Tuning a nanobody against an Hpt domain-containing protein

The target is an Hpt domain-containing protein from Bdellovibrionota.

Target sequence: MKKMTIRIPSEMADIAPAYLEKRKRDLEGLKDALNRKDFEFISKLAHKTKGTAGGYGFTEMGNLAKALELAAKSGNYAETDEAFGHFHCHVESVEIEAQRFMSGTPRKV

Starting nanobody, numbered sequentially along the chain: QVQLQESGGGLVQAGGSLRLSCAASGSIISGYITTWYRQAPGKQREWVATMLSSGGTDYASSVEGRFTLSRDNAKNTVYLQMNSLKPEDTAVYYCNLRRGPADYWGQGTQVTVSS

Predicted complex (target, then binder):
């Protein structure tokens, strides 16, 4: 599978992988919700992703989450299915660019 | 120089609740990314939750739905509300503030959940 490599802010380097893994796990729940036409679930989760993804360095994920939220709020299945397809494809393809080691970050433990 | 003081830890029975506080002095906490980590004896430090400076939050899967971040700018404090606590939540909890290269840690607060 061809991956899309994304550079993230260095201060997010230790937590961005966990954030991305959660977004990848969200895809199954979103697909299930779409099949049930549970647009409220989709809009709420997309809203949260829209509000957070950019801060972790995932700018395009945030843009696609915004589109997904708007489609879900309209209650239109075809629009939501299309927006979910774009979101799903992007999230599946994302890889974090290798970062320089941040020695000393969390030394107190 | 920013100083952090964690508080609110203690001993609680399984199913109980605690609220941890991360109070900052020397700078405005909302200008930082605030992250909670935890470390149990003999284990690696684990990410728990992060609040972006914008206020956006995310949580480790092991705590999502049970733990909630909030921020009180007037008190310069970020809170971690911990509900439905389990014995596996037992750890020292650390607050971390970051902004670019700036990186500050508290001393930690012990949380012990008995079965």
């Amino acid at each position: 599978m061809k991956k899309m490599t994304i550079r993230i802010p260095s201060e997010m380097a230790d937590i961005a992988p966990a954030y991305l893994e959660k977004r990848k796990r969200d895809l199954e729940g979103l697909k299930d919700a779409l099949n049930r036409k549970d647009f409220e679930f989709i809009s709420k989760l997309a809203h949260k992703t829209k509000g957070t993804a950019g801060g972790y360095g995932f700018t395009e994920m945030g843009n696609l989450a915004k589109a997904l939220e708007l489609a879900a709020k309209s209650g239109n299945y075809a629009e939501t299915d299309e927006a979910f397809g774009h979101f799903h494809c992007h999230v599946e393809s994302v890889e974090i660019e290798a970062q320089r080691f941040m020695s000393g970050t969390p030394r107190k433990v | 120089q920013v100083q952090l003081q964690e508080s609110g830890g203690g001993l609680v029975q399984a199913g109980g609740s605690l609220r941890l506080s991360c109070a900052a002095s020397g700078s405005i906490i909302s200008g930082y990314i605030t992250t909670w980590y935890r470390q149990a004896p003999g284990k690696q430090r684990e990410w728990v939750a992060t609040m972006l400076s914008s206020g956006g939050t995310d949580y480790a899967s092991s705590v999502e739905g049970r733990f909630t971040l909030s921020r009180d700018n007037a008190k310069n404090t970020v809170y971690l509300q911990m509900n439905s606590l389990k014995p596996e939540d037992t750890a020292v909890y650390y607050c971390n503030l970051r902004r670019g290269p700036a990186d500050y840690w508290g001393q930690g607060t012990q949380v012990t959940v008995s079965s």

Every structure and binding outcome here comes from prediction rather than experiment.

The first variant is D58E. The nanobody's Asp58, in CDR2, rests against the target's Tyr19 and forms salt bridges with Lys22 and Arg23. Affinity is expected to stay about the same. Glutamate keeps those contacts and adds packing against Lys22, while some framework packing elsewhere slips away. The starting design remains the incumbent.

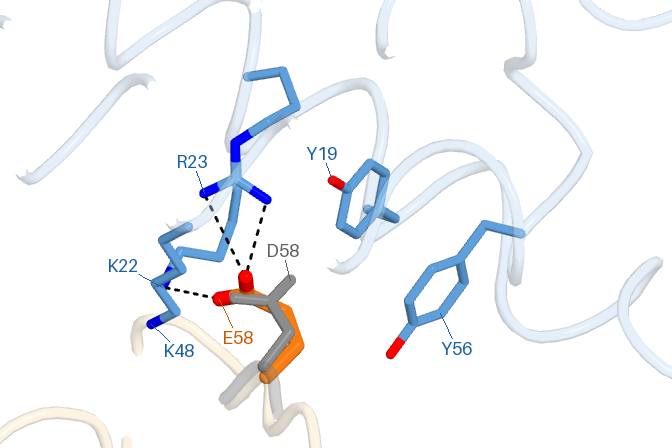
D58E near the target's Tyr19, Lys22 and Arg23, with the old side chain gray, the new one orange and target residues blue. Each close-up shows one of several predicted models, with close polar atoms joined by dashes; some don't hold up in repeat predictions, and the text doesn't count them.

D58R gives the same aspartate a positive replacement. This is expected to reduce affinity sharply, and no reliable complex emerges. Arginine probably repels the target lysine and arginine that aspartate paired with.

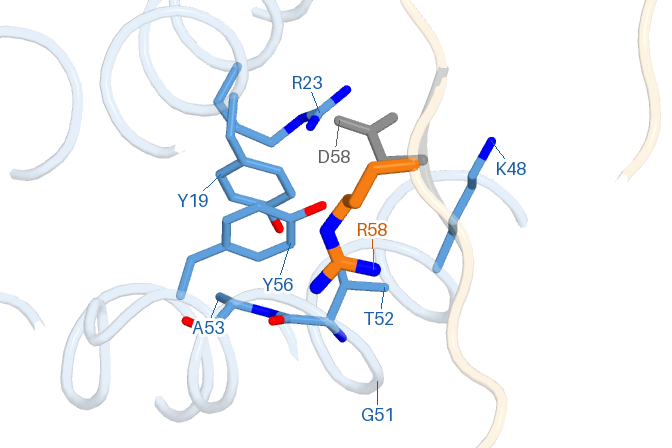
D58R, overlaid on the earlier pose, with the target's Tyr19, Arg23 and Lys48.

L52P changes a CDR2 leucine that lies against the target's Thr52, Gly55 and Tyr56. A large reduction in affinity is expected, and the nanobody cannot be placed with confidence. Proline may both shorten the side chain's reach and strain the backbone.

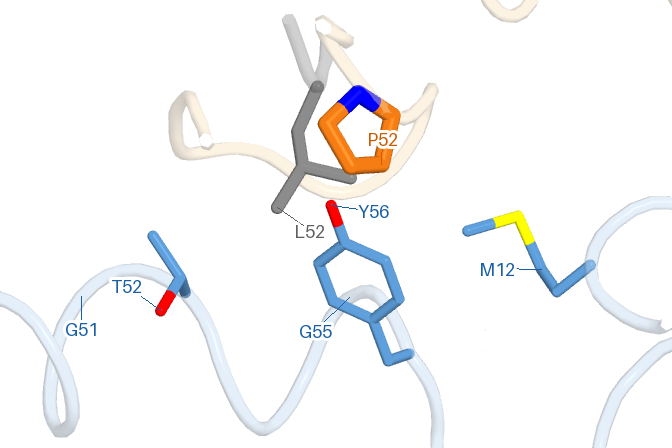
L52P beside the target's Thr52, Gly55 and Tyr56.

I33N+D58E combines the glutamate with a change in CDR1, where Ile33 packs against the target's Met12. The pair is expected to reduce affinity, and its pose is uncertain. Since D58E alone was neutral, losing the hydrophobic contact with methionine is a plausible cause in this background.

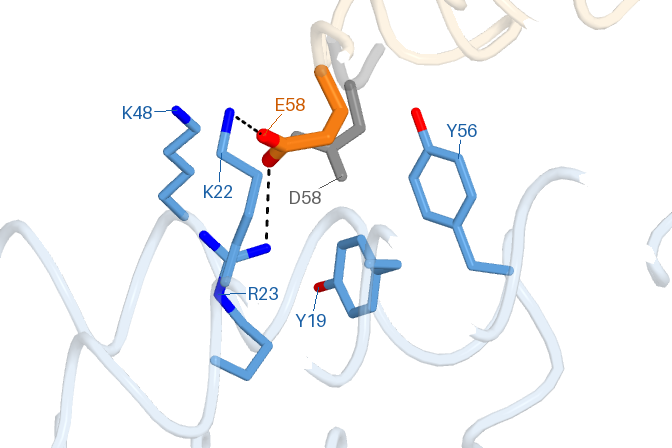
D58E with the target's Tyr19, Lys22 and Arg23.

I33W puts a large aromatic at that same contact with the target's Met12. The variant is expected to reduce affinity greatly and yields no dependable pose. Tryptophan is hydrophobic too, so its bulk or shape may be the problem.

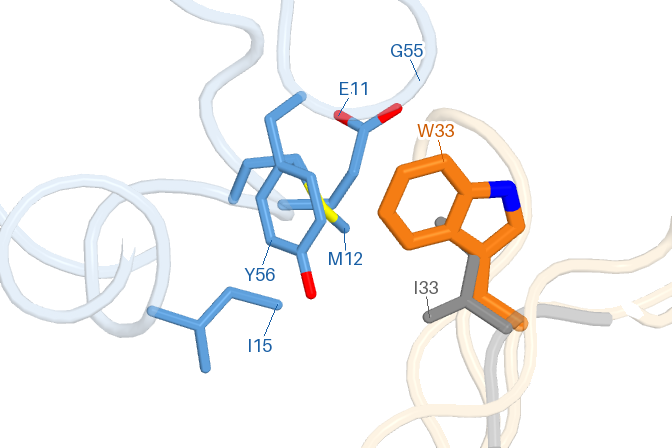
I33W near the target's Glu11, Met12 and Ile15.

In T50Y+G100Y, the CDR2 threonine packs against the target's Ile15 and Tyr56, while the CDR3 glycine only grazes Glu11. Together the mutations are expected to reduce affinity substantially. No convincing complex forms; either ring could crowd the interface.

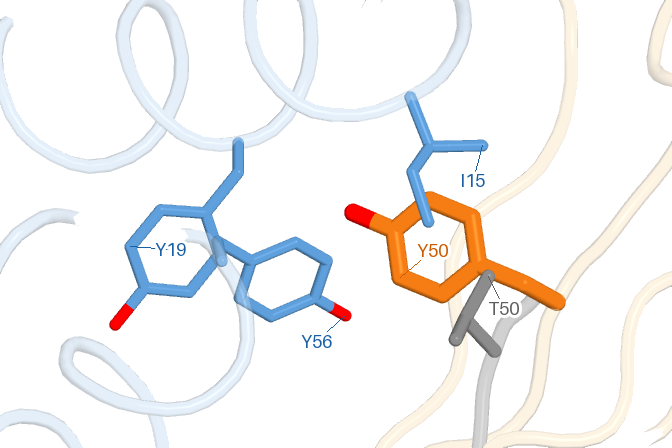
T50Y among the target's Ile15, Tyr19 and Tyr56.

L52M+Y59R alters the leucine on the target's Tyr56 patch and CDR2's Tyr59, whose backbone hydrogen-bonds to the target's Lys22. Affinity is expected to fall steeply, with no trustworthy pose. A positive charge near that lysine looks unfavorable, although the flexible methionine could also contribute.

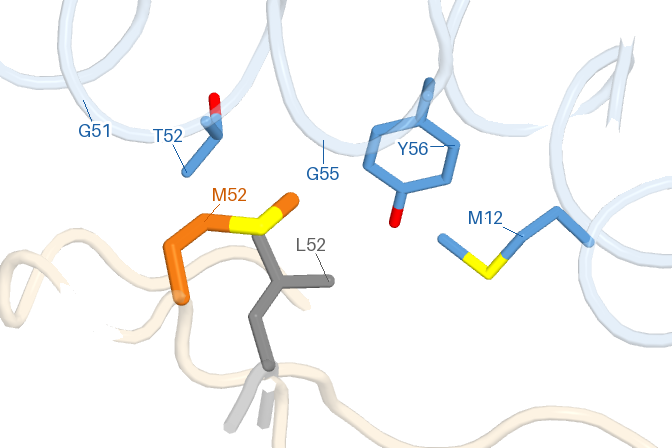
L52M with the target's Thr52, Gly55 and Tyr56.

D58N swaps the aspartate facing the target's Lys22 and Arg23 for its neutral amide. It is expected to reduce affinity markedly, and the pose is unresolved. Asparagine is nearly the same size, so, alongside the glutamate and arginine results, this suggests the negative charge is what counts.

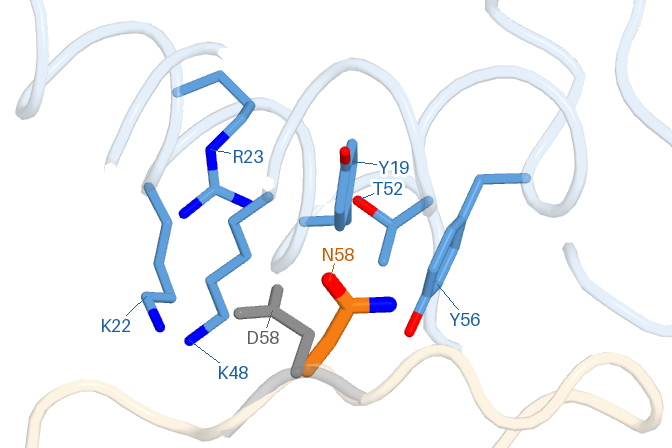
D58N, superimposed on the earlier pose, near the target's Tyr19, Lys22 and Arg23.

I33N+Y59E replaces the isoleucine on the target's Met12 and the tyrosine whose backbone meets Lys22. This variant is expected to enhance affinity and becomes the incumbent. Glu59 keeps the backbone bond and adds salt bridges to the target's Lys22 and Lys48, while the nanobody's Glu64 gives up its own bridge to Lys48. Asn33 only brushes Met12. The added charge pairing is the likelier benefit, though both mutations arrive together.

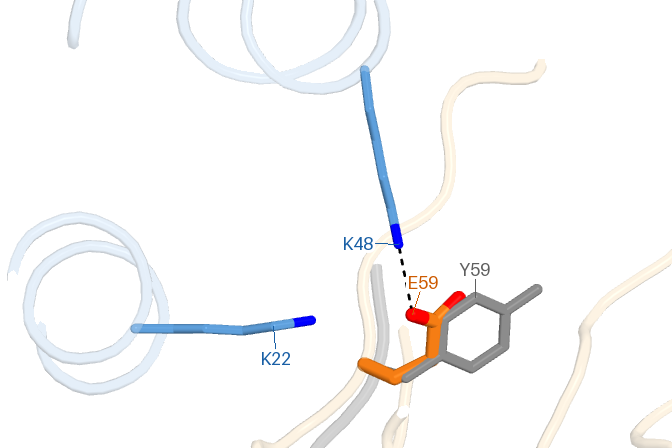
Y59E beside the target's Lys22 and Lys48.

D58E now goes onto the new incumbent, where Asp58 touches the target's Tyr19 and pairs with Lys22, Arg23 and Lys48. Here it is expected to enhance affinity, and it is carried forward. Glu58 packs against Tyr19 and Lys22 and bridges to Lys22 and Arg23, leaving Lys48 to Glu59. The longer side chain may let the neighboring acids share these partners better. This design differs from the earlier I33N+D58E only by Y59E, which supports a real role for Glu59 in the prediction.

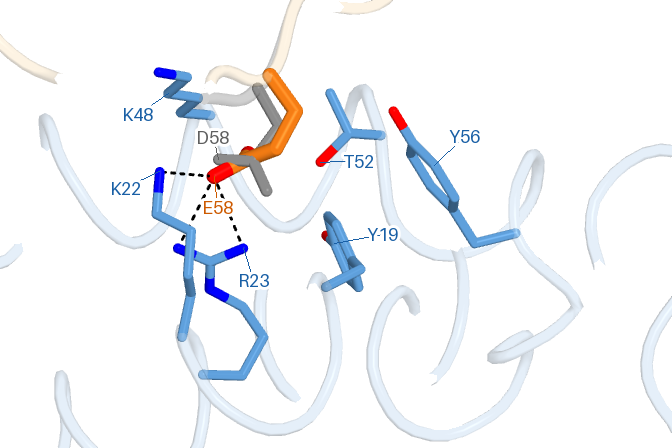
D58E among the target's Tyr19, Lys22, Arg23 and Lys48.

E59Y+P101I restores tyrosine where Glu59 pairs with the target's Lys48, and replaces a CDR3 proline that has no consistent target contact. A major reduction in affinity is expected, and no credible pose remains. Losing the salt bridge would fit, but the proline may also help shape its loop.

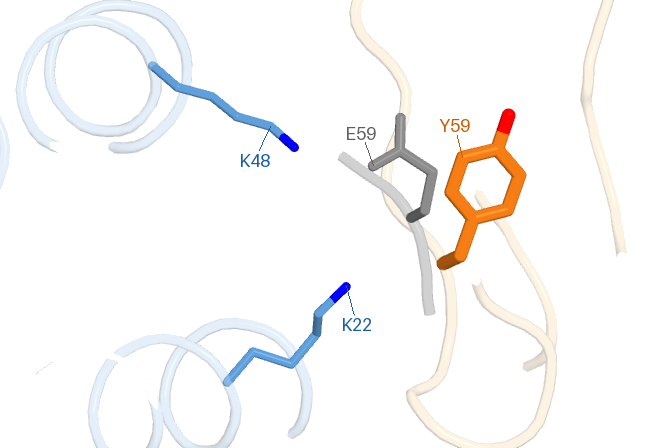
E59Y near the target's Lys22 and Lys48.

T57W+R98H changes a CDR2 threonine that skims the target's Lys48 and Thr52, plus a CDR3 arginine that packs on Glu11, hydrogen-bonds to its backbone and pairs with Asp14. The combination is expected to reduce affinity heavily. Trp57 gains no real contact, and His98 only grazes the target's Met12 and Ile15. The nanobody's Arg45 picks up Asp14, but its Tyr37 loses a hydrogen bond there. Histidine, shorter and mostly neutral, probably cannot do the arginine's job.

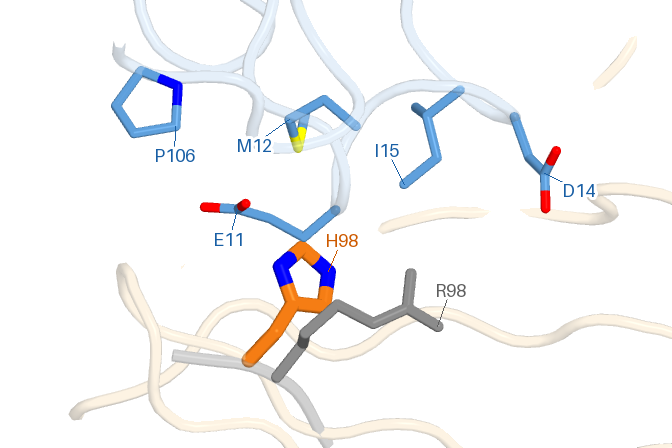
R98H with the target's Glu11, Met12, Asp14 and Ile15.

T50L+G100N revisits Thr50, now only lightly touching the target's Met12, Ile15 and Tyr56, and Gly100, at the edge of Glu11. These mutations are expected to reduce affinity by a wide margin. Leu50 packs against Tyr56 and Asn100 against Glu11, but the nanobody's Leu52 loses its hold on Tyr56. The new leucine may displace a more useful contact, or the loop may need its glycine.

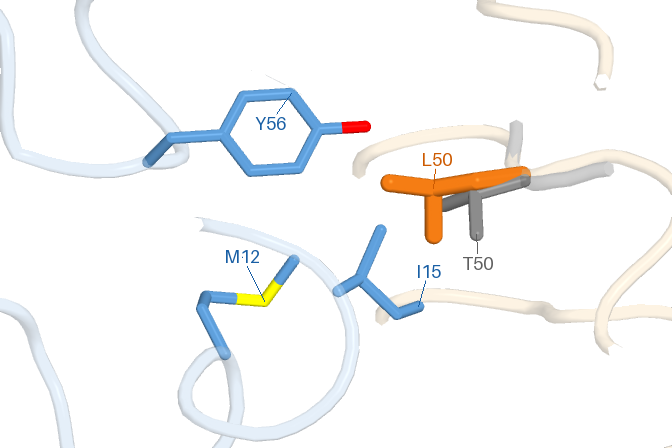
T50L near the target's Met12, Ile15 and Tyr56.

L52V+S54R shortens the leucine lying on the target's Thr52, Gly55 and Tyr56 and replaces a CDR2 serine just within reach of Gly51. Affinity is expected to drop considerably. Val52 keeps Gly55 and Tyr56 but loses Thr52, and Arg54 finds no lasting partner. Poorer packing or added positive charge could be responsible.

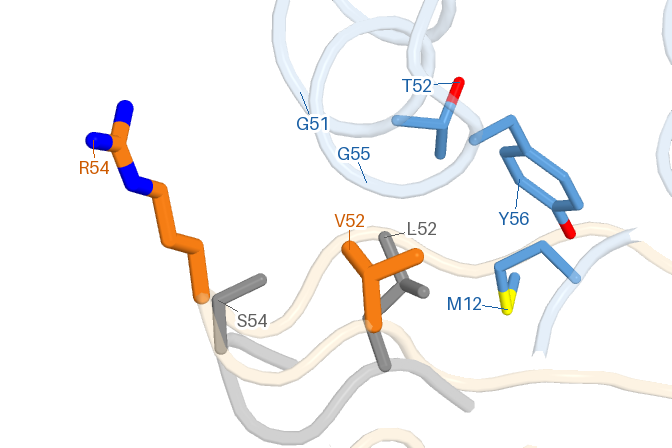
L52V+S54R with the target's Gly51, Thr52, Gly55 and Tyr56.

E58S+E59G removes both CDR2 acids that engage the target's Lys22, Arg23 and Lys48. This is expected to reduce affinity severely, and the complex is no longer predicted with confidence. Neither replacement can form a salt bridge, which likely leaves the basic patch poorly matched.

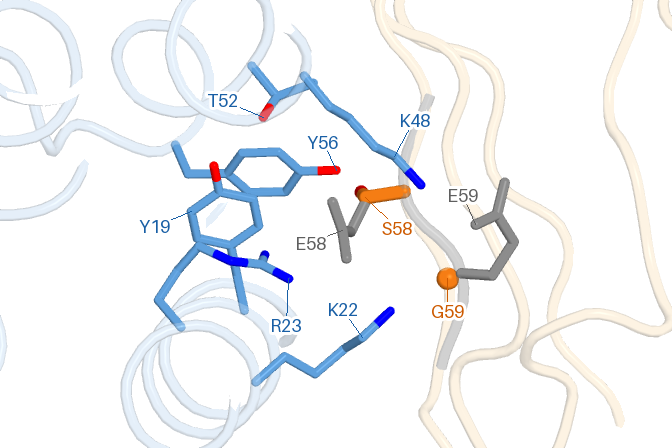
E58S+E59G, overlaid on the earlier pose, near the target's Lys22, Arg23 and Lys48.

L52I exchanges the leucine on the target's Thr52, Gly55 and Tyr56 for its isomer. It is expected to reduce affinity strongly. Isoleucine touches the same residues, so the contacts do not explain the result; branching closer to the backbone may fit less well.

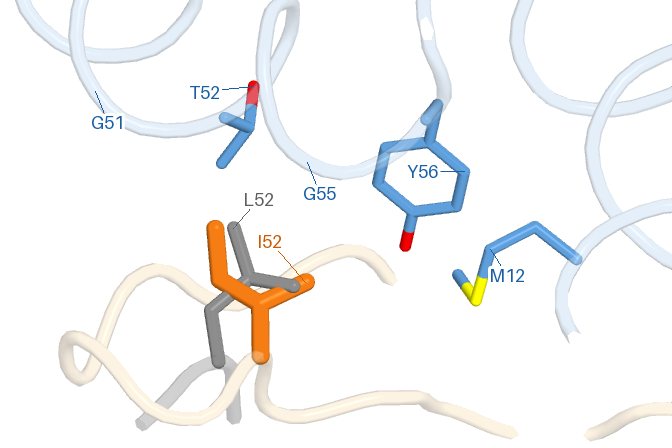
L52I beside the target's Thr52, Gly55 and Tyr56.

The best design is therefore I33N+D58E+Y59E. It is expected to enhance affinity greatly over the start, although its interface is predicted with only moderate confidence.

Final sequence: QVQLQESGGGLVQAGGSLRLSCAASGSIISGYNTTWYRQAPGKQREWVATMLSSGGTEEASSVEGRFTLSRDNAKNTVYLQMNSLKPEDTAVYYCNLRRGPADYWGQGTQVTVSS

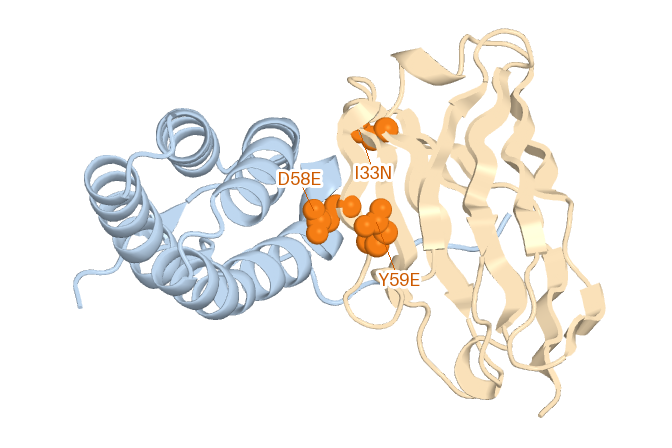
The final complex, with the target pale blue, the nanobody pale orange and the changed side chains as orange spheres.

Above all, the predictions favor negative charge against the target's helical Lys22, Arg23 and Lys48. Glutamates at nanobody positions 58 and 59 supply it, supported by framework Glu64 on the target's Lys22 and Ser61 on Arg25. At the target's acidic Glu11 and Asp14, they favor keeping the nanobody's Arg98, with its Tyr37 also bonding to Asp14.

For packing, the favored design uses Leu52 against the target's Thr52, Gly55 and Tyr56, framework Trp47 against Ile15 and Ala18, and Trp105 against the loop residues Pro106 and Val109. Asn33 is retained, but nothing shows that it helps by itself.

The predictions argue against neutral or positive side chains at nanobody positions 58 and 59, tryptophan at 33, and replacing Leu52, even with a close relative. Larger residues at 50 and 100 also fare poorly, though they were only tried together.